# Reading a Minibinder's Interface with a PrcB Family Protein

The target is a protease complex subunit of the PrcB family from Flavobacterium, possibly a single domain of it.

Target sequence: MKTLLLSLVIFISLSCSNTDDDNSKTTDIETPITPTLIGKSSISNPSTPLQNVLITNQLQWDSLLLSMNEVNNVSNGFTETNINFNNYDIVAAFRNPISNSGSSVDITNIVENQTQRLVTIQYLTNGFNANIAQPFHIVKIPKSSKPVIFQ

Starting minibinder: GLSADERFEIISRGQSERILELARKLQEEAGELSPEEREARKRELDEAVERHERFVQAYFRARQ

The two are predicted to dock like this:
């Protein structure tokens, strides 16, 4: 009885005059996106470095594959290369060229909020000296009009 | 004007291009270099990699 009365008065009086509660609603539900692996390896002795990219159509995919396969056919190791861009987008993560064998770039999390798709990337540095290579991690995710932010 | 993300991409690509250039030259010229020259080239390559990784880590930290 008094607990209900105190709860009602306190929260209505203190919280209802504050617009910050509406702001916390805009920081949002994040929905997990489950990626499907396309390829996770390294480009040996690349001639041109590649950077993180969202691929939304066939022209962009063909261009990326041409660049990745310039020195050797790295896409031969991909789980699939024929992607339906009506249903999917591709997220391709690249780190700096590095000479440590066993080093990688990892897409560790993908979430979607009201405005964006957030792709979390980590570098794992491992191993010992080898020929220079550029690690990559490429996945497909469901098609969306929302931009991707690499973080 | 360039956004912070656009500036990051330009600088990061340039650092990666530098790393590849140093690595390619070392690989192509190693048989013609003295041991001292090879070691100096290796240090320069390692420094370029370290600089790039610090730059990338700082950028991602600032976005959190």
């Amino acid at each position: 009885m008094k607990t209900l009365l105190l709860s009602l008065v306190i929260f209505i009086s203190l919280s209802c005059s504050n617009t910050d509660d509406d702001n916390s609603k805009t920081t949002d539900i994040e929905t997990p996106i489950t990626p499907t692996l396309i390829g996770k390896s390294s480009i040996s002795n690349p001639s041109t470095p590649l950077q993180n990219v969202l691929i939304t159509n066939q022209l962009q995919w063909d261009s990326l594959l041409l660049s990745m396969n310039e020195v050797n056919n790295v896409s031969n190791g991909f789980t699939e290369t024929n992607i339906n861009f009506n249903n999917y987008d591709i997220v391709a993560a690249f780190r700096n060229p590095i000479s440590n064998s066993g080093s990688s770039v990892d897409i560790t999390n993908i979430v979607e909020n009201q405005t964006q798709r957030l792709v979390t990337i980590q570098y794992l540095t491992n191993g010992f000296n080898a020929n220079i290579a550029q690690p990559f991690h490429i996945v497909k995710i469901p098609k969306s009009s929302k931009p991707v932010i690499f973080q | 004007g360039l956004s912070a993300d656009e500036r990051f991409e330009i600088i990061s690509r340039g650092q990666s291009e530098r790393i590849l250039e140093l690595a390619r030259k070392l690989q192509e010229e190693a048989g013609e270099l003295s041991p001292e020259e090879r070691e100096a080239r290796k240090r320069e390559l390692d420094e370029a990699v370290e600089r790039h990784e610090r730059f990338v880590q700082a950028y991602f930290r600032a976005r959190q």

The 64-residue binder meets the target with two helices. On helix 1, Ser16, Glu17, Ile19, Leu20 and Ala23 lie against target loops around Pro49, Pro97 and Ile132. On helix 2, His52 and Glu53 meet the target's Arg95–Asn96 loop, while Val56, Phe60 and Arg63 reach strands bearing Tyr123, Phe150 and Gln151.

All structures and binding effects here are computed rather than measured, so they may be mistaken. Each trial alters the working design, the best so far, and is compared with it.

## Contacts with Pro49 and the strands

What does Glu17Ala do to the starting design? It is predicted to destabilize the complex greatly. The binder's Glu17 rests against target Pro49, whereas the alanine variant has no reliable placement. Glutamate's methylene groups can cover a proline ring, and alanine may be too short to do so.

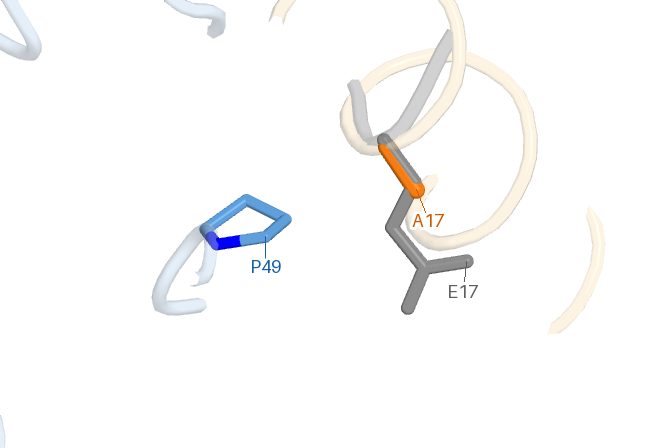
Glu17Ala beside target Pro49, overlaid on the earlier pose, with the old side chain gray, the new one orange and target residues blue. Each close-up shows one of several predicted models, with close polar atoms joined by dashes; the description keeps to bonds found in a majority of the models.

How does Phe60Ala fare on helix 2? This variant is far inferior by the score. The binder's Phe60 lies against target Phe150 and Gln151, and with alanine no dependable binding arrangement emerges. Removing the ring probably takes away a broad packing surface at the strands.

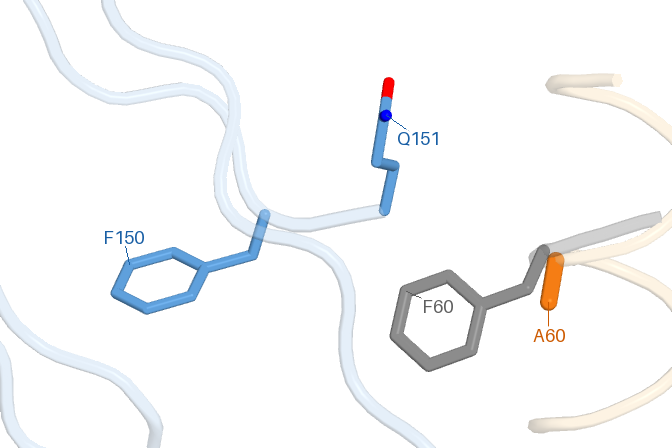
Phe60Ala, overlaid on the earlier pose, with target Phe150 and Gln151.

What follows from Ser16Glu? Much weaker binding is predicted. The binder's small, neutral Ser16 touches target Pro49, but the glutamate variant cannot be positioned with confidence. One plausible cost is burying a charge between the target loops.

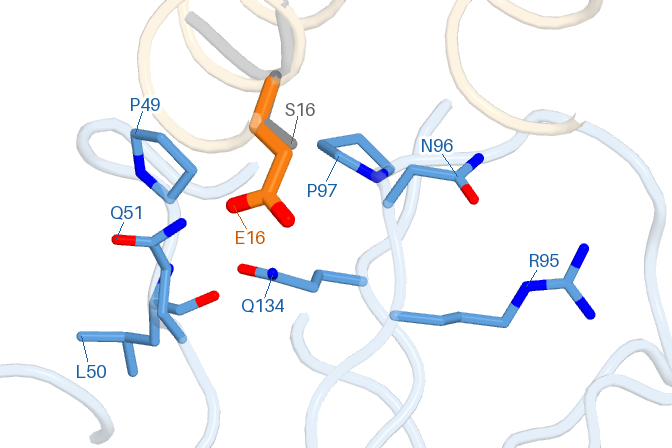
Ser16Glu, overlaid on the earlier pose, near target Pro49, Gln51, Asn96 and Pro97.

And Ser16Trp, at the same position? It too is predicted to be very harmful. Serine's contact with target Pro49 gives way to an uncertain placement of the whole binder. Tryptophan can pack well against proline, but its rigid double ring may be too large for this space.

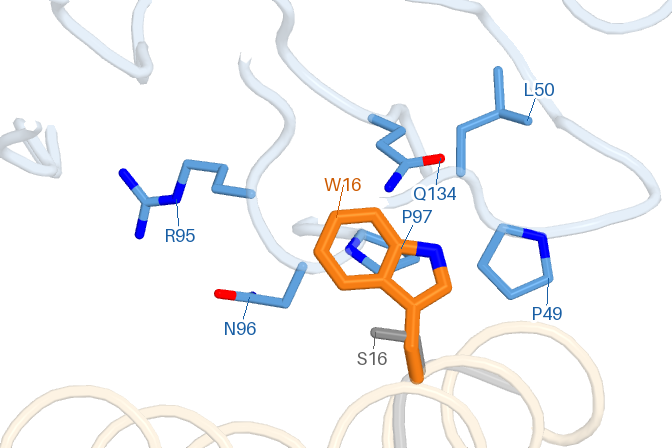
Ser16Trp, overlaid on the earlier pose, near target Pro49, Asn96 and Pro97.

What is the effect of Glu17Asp, which keeps the charge? The variant is predicted to bind more weakly. Aspartate is one methylene shorter and only grazes target Pro49, where glutamate lies against it. Together with the alanine result, this suggests that reach matters at binder position 17 and that negative charge alone is insufficient.

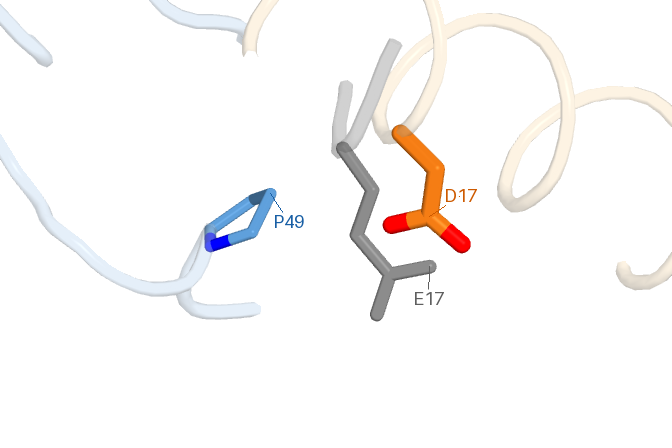
Glu17Asp beside target Pro49.

## Around the Arg95–Pro97 loop

How does the complex respond to Glu53His? A large destabilization is predicted. The binder's Glu53 forms a salt bridge with target Arg95, while histidine leans on target Tyr123 instead. The binder shifts, losing Leu20's contact with target Thr48 and Arg63's hydrogen bond to the Phe150 backbone. The salt bridge thus seems to help align both helices.

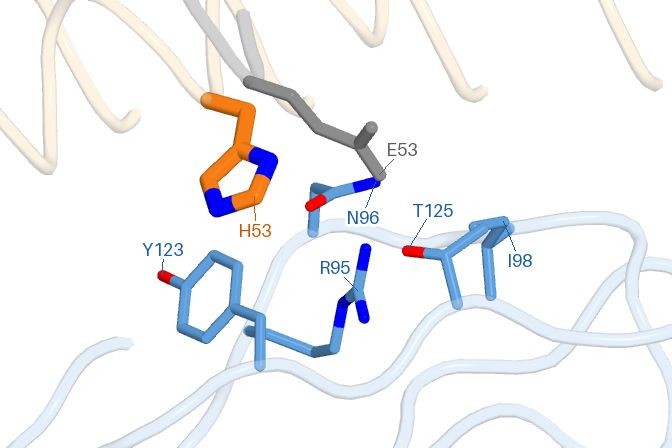
Glu53His with target Arg95, Asn96 and Tyr123.

What about the neighboring change His52Phe? By the score, it is far inferior. The binder's His52 sits against target Asn96, and the phenylalanine variant finds no convincing fit. A polar ring may suit the asparagine amide better than a purely hydrocarbon one, though no hydrogen bond is seen that would confirm this.

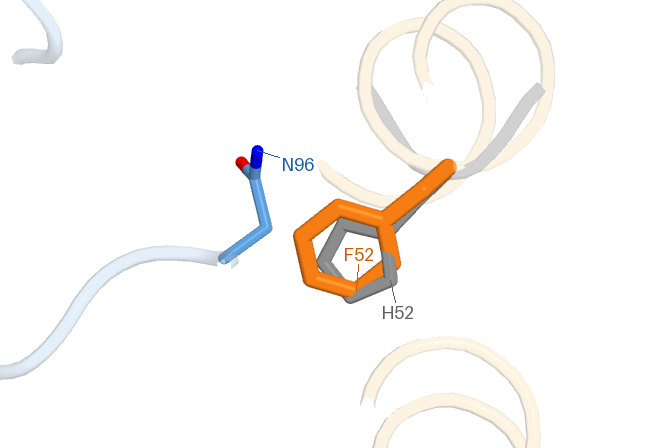
His52Phe, overlaid on the earlier pose, beside target Asn96.

Back on helix 1, what does Leu20Asn bring? It is predicted to bind much more weakly. The binder's Leu20 nestles among target Pro46, Thr48, Pro49 and Pro97, whereas the asparagine variant has no trustworthy placement. An amide probably gives up favorable contacts with water and gains little from these proline rings.

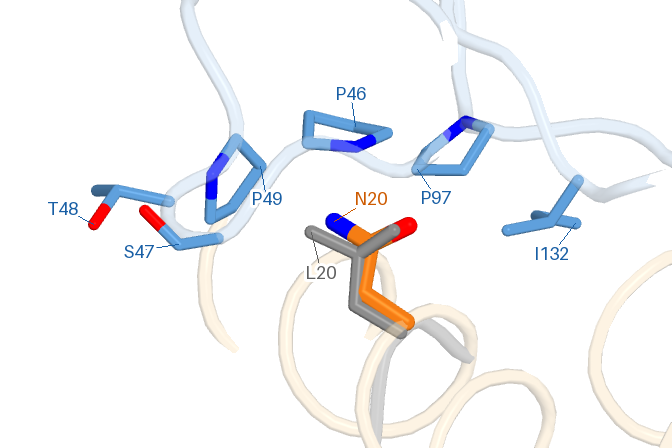
Leu20Asn, overlaid on the earlier pose, among target Pro46, Thr48, Pro49 and Pro97.

How does Glu53Met compare with the working design? The change is predicted to be very harmful. Methionine is long and flexible like glutamate, but it cannot form the salt bridge to target Arg95, and the binder's position becomes uncertain. Length alone apparently cannot replace the charge.

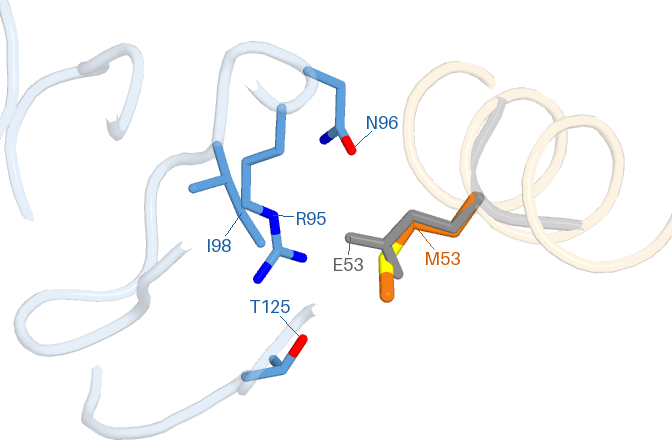
Glu53Met, overlaid on the earlier pose, near target Arg95 and Asn96.

What happens with the polar substitution Glu53Asn? It is predicted to destabilize the complex severely. Asparagine can form hydrogen bonds, but it is neutral and shorter than glutamate, and no reliable arrangement emerges. Histidine, methionine and asparagine all lack a negative charge, which points to the pairing with target Arg95 as their shared loss.

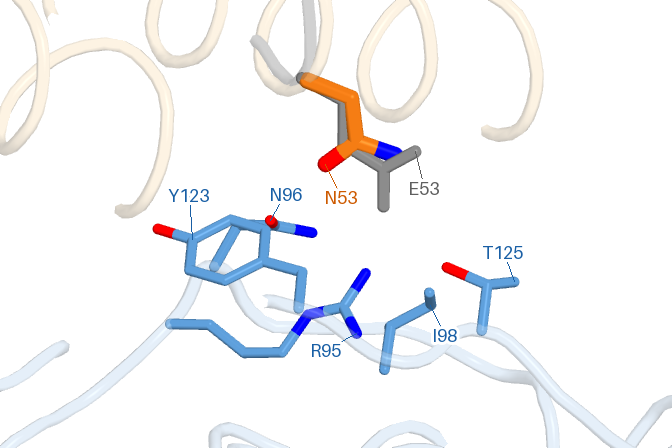
Glu53Asn, overlaid on the earlier pose, near target Arg95, Asn96 and Tyr123.

Where does Leu20Asp leave the design? It is far inferior by the score. Leucine's contacts with the target's proline-rich patch give way to an unresolved binding position. Aspartate and asparagine both branch as leucine does, so the likely problem is their polarity. The starting sequence remains the working design.

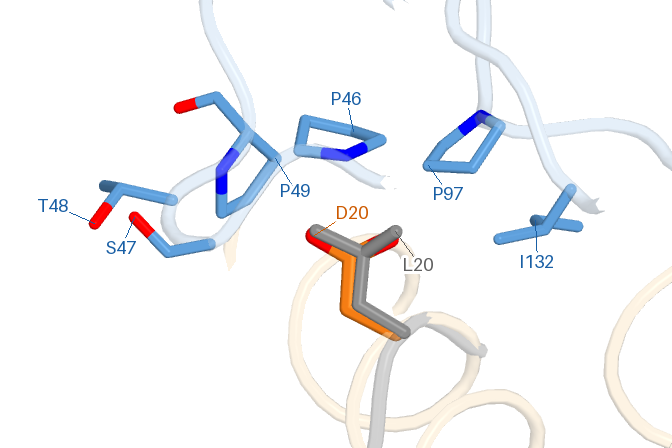
Leu20Asp, overlaid on the earlier pose, among target Pro46, Thr48, Pro49 and Pro97.

What does Ser16Leu do? This variant is predicted to bind more tightly and becomes the working design. Serine touches only target Pro49, while leucine also reaches Gln51 and Asn96. Elsewhere, the binder's Ser12 gains a hydrogen bond to target Gln51, and its Glu53 comes against Asn96. Leucine plausibly fills the space between the loops without glutamate's charge or tryptophan's bulk.

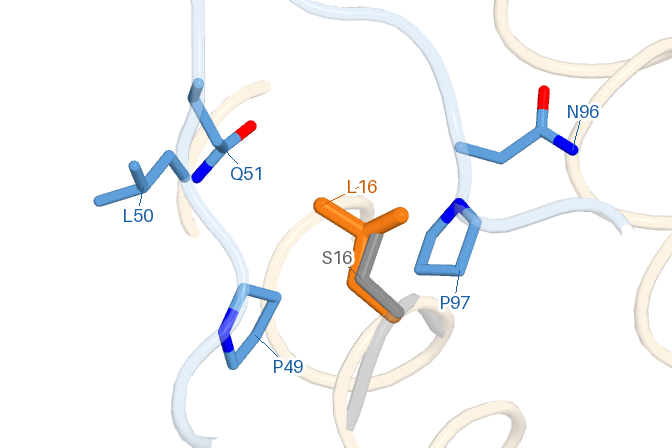
Ser16Leu near target Pro49, Gln51 and Asn96, with the old binder overlaid on the new pose.

## The strands and the edges of the interface

With Leu16 in place, how does Phe60Ile fare? It is predicted to be harmful and is not kept. The binder's Phe60 now touches target Ile121 and Gln151, but isoleucine retains only Gln151. Binder Arg24 gains a hydrogen bond to the target's Pro46 backbone, while binder Glu53 loses contact with Asn96. As with alanine, a smaller nonpolar group seems unable to cover what the ring does.

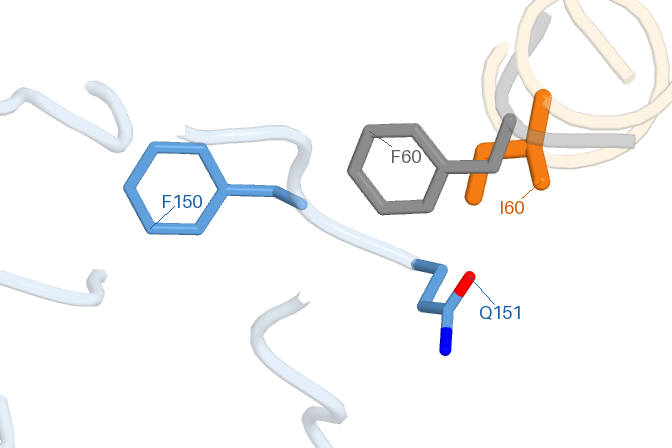
Phe60Ile near target Phe150 and Gln151, with the old binder overlaid on the new pose.

What comes of Lys42Arg on helix 2? Much weaker binding is predicted, so lysine stays. The binder's Lys42 has no consistent contact with the target, and arginine preserves its charge, yet the variant cannot be placed reliably. The contacts do not explain this result.

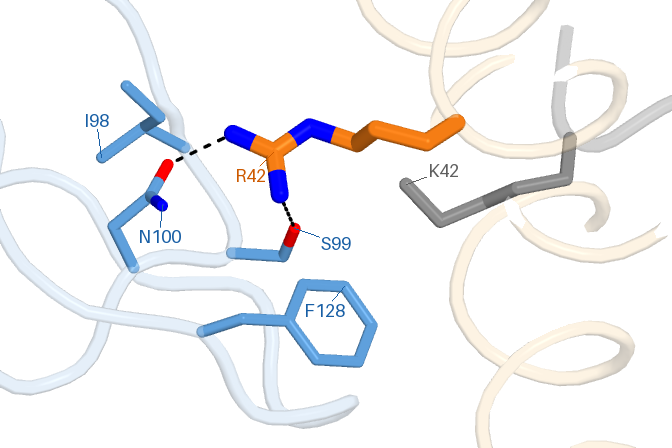
Lys42Arg with target Ile98, Ser99, Asn100 and Phe128.

How does Ser12Asp affect the complex? It is predicted to stabilize it, and joins Leu16 in the working design. Both serine and aspartate at binder position 12 hydrogen-bond to target Gln51, and a carboxylate may be the stronger acceptor for that amide. However, the binder's Leu16 loses contact with Gln51 and its Glu53 with Asn96, so the contacts alone do not account for the gain.

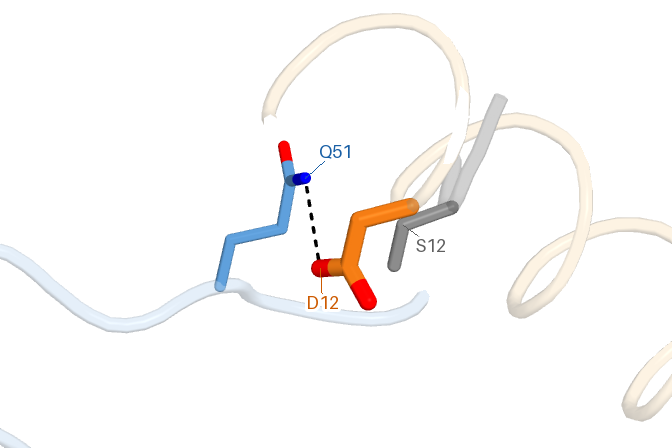
Ser12Asp beside target Gln51.

What is the result of Arg61Thr? The variant is far inferior by the score, so arginine is retained. The binder's Arg61 makes no lasting target contact, yet with threonine the binder's placement is uncertain. Threonine favors helices less and might disturb helix 2 beside Phe60, but the contacts offer no explanation.

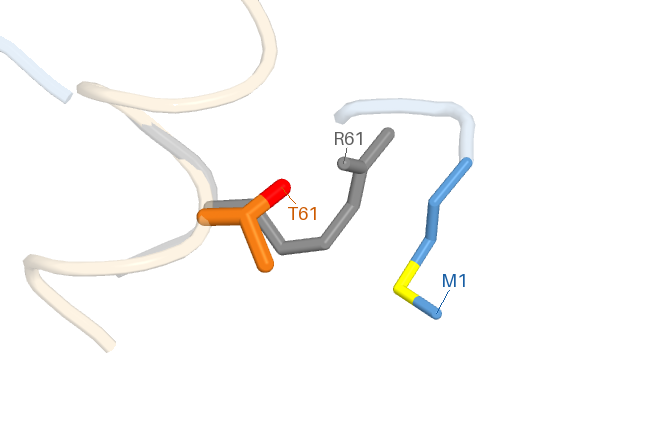
Arg61Thr, overlaid on the earlier pose, with target Met1.

## The resulting complex

The best design overall carries Ser12Asp + Ser16Leu. It is far superior to the start by the score, and its interface is predicted with confidence.

Final sequence: GLSADERFEIIDRGQLERILELARKLQEEAGELSPEEREARKRELDEAVERHERFVQAYFRARQ

Helix 1 now engages the target along more of its length. At one end, the binder's Glu9, Asp12 and Arg13 gather around target Gln51. Toward the other, binder Arg24 hydrogen-bonds to the backbone of Pro46 and Ser47, and binder Gln27 to Asn45 and the Ile132 backbone. On helix 2, Phe60 spans target Ile121, Phe150 and Gln151.

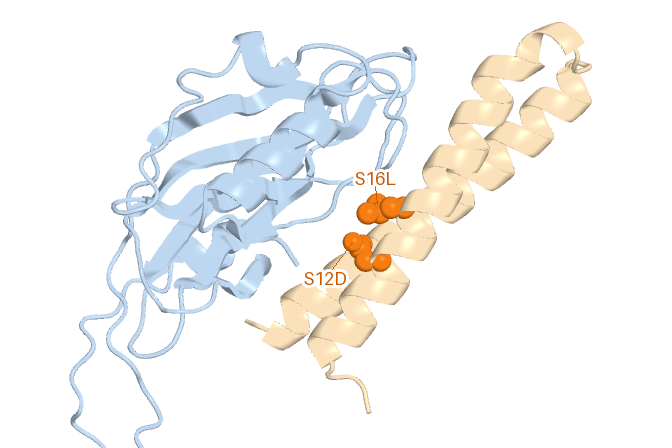
The whole final complex, with the target pale blue, the binder pale orange and the side chains at positions 12 and 16 as orange spheres.

## What this target wants from a binder

On helix 1, the predictions favor medium-sized nonpolar side chains against the target's proline-rich loops: leucine at binder position 20 among Pro46, Thr48, Pro49 and Pro97, and leucine at 16 between Pro49 and Asn96. They also favor glutamate's reach at 17, beside Pro49, and aspartate at 12 as a hydrogen-bond partner for Gln51.

On helix 2, they favor histidine at 52 against target Asn96, glutamate at 53 paired with Arg95, and phenylalanine's broad ring at 60 over the strands. Binder Ile19, Ala23, Val56 and Arg63 also contribute contacts, but alternatives there are untested.

The predictions argue against polar groups at 20, an acidic or very bulky side chain at 16, smaller residues at 17 or 60, phenylalanine at 52 and loss of the negative charge at 53. They also favor keeping Lys42 and Arg61, a reminder that a binder residue without steady target contacts is not necessarily free to change.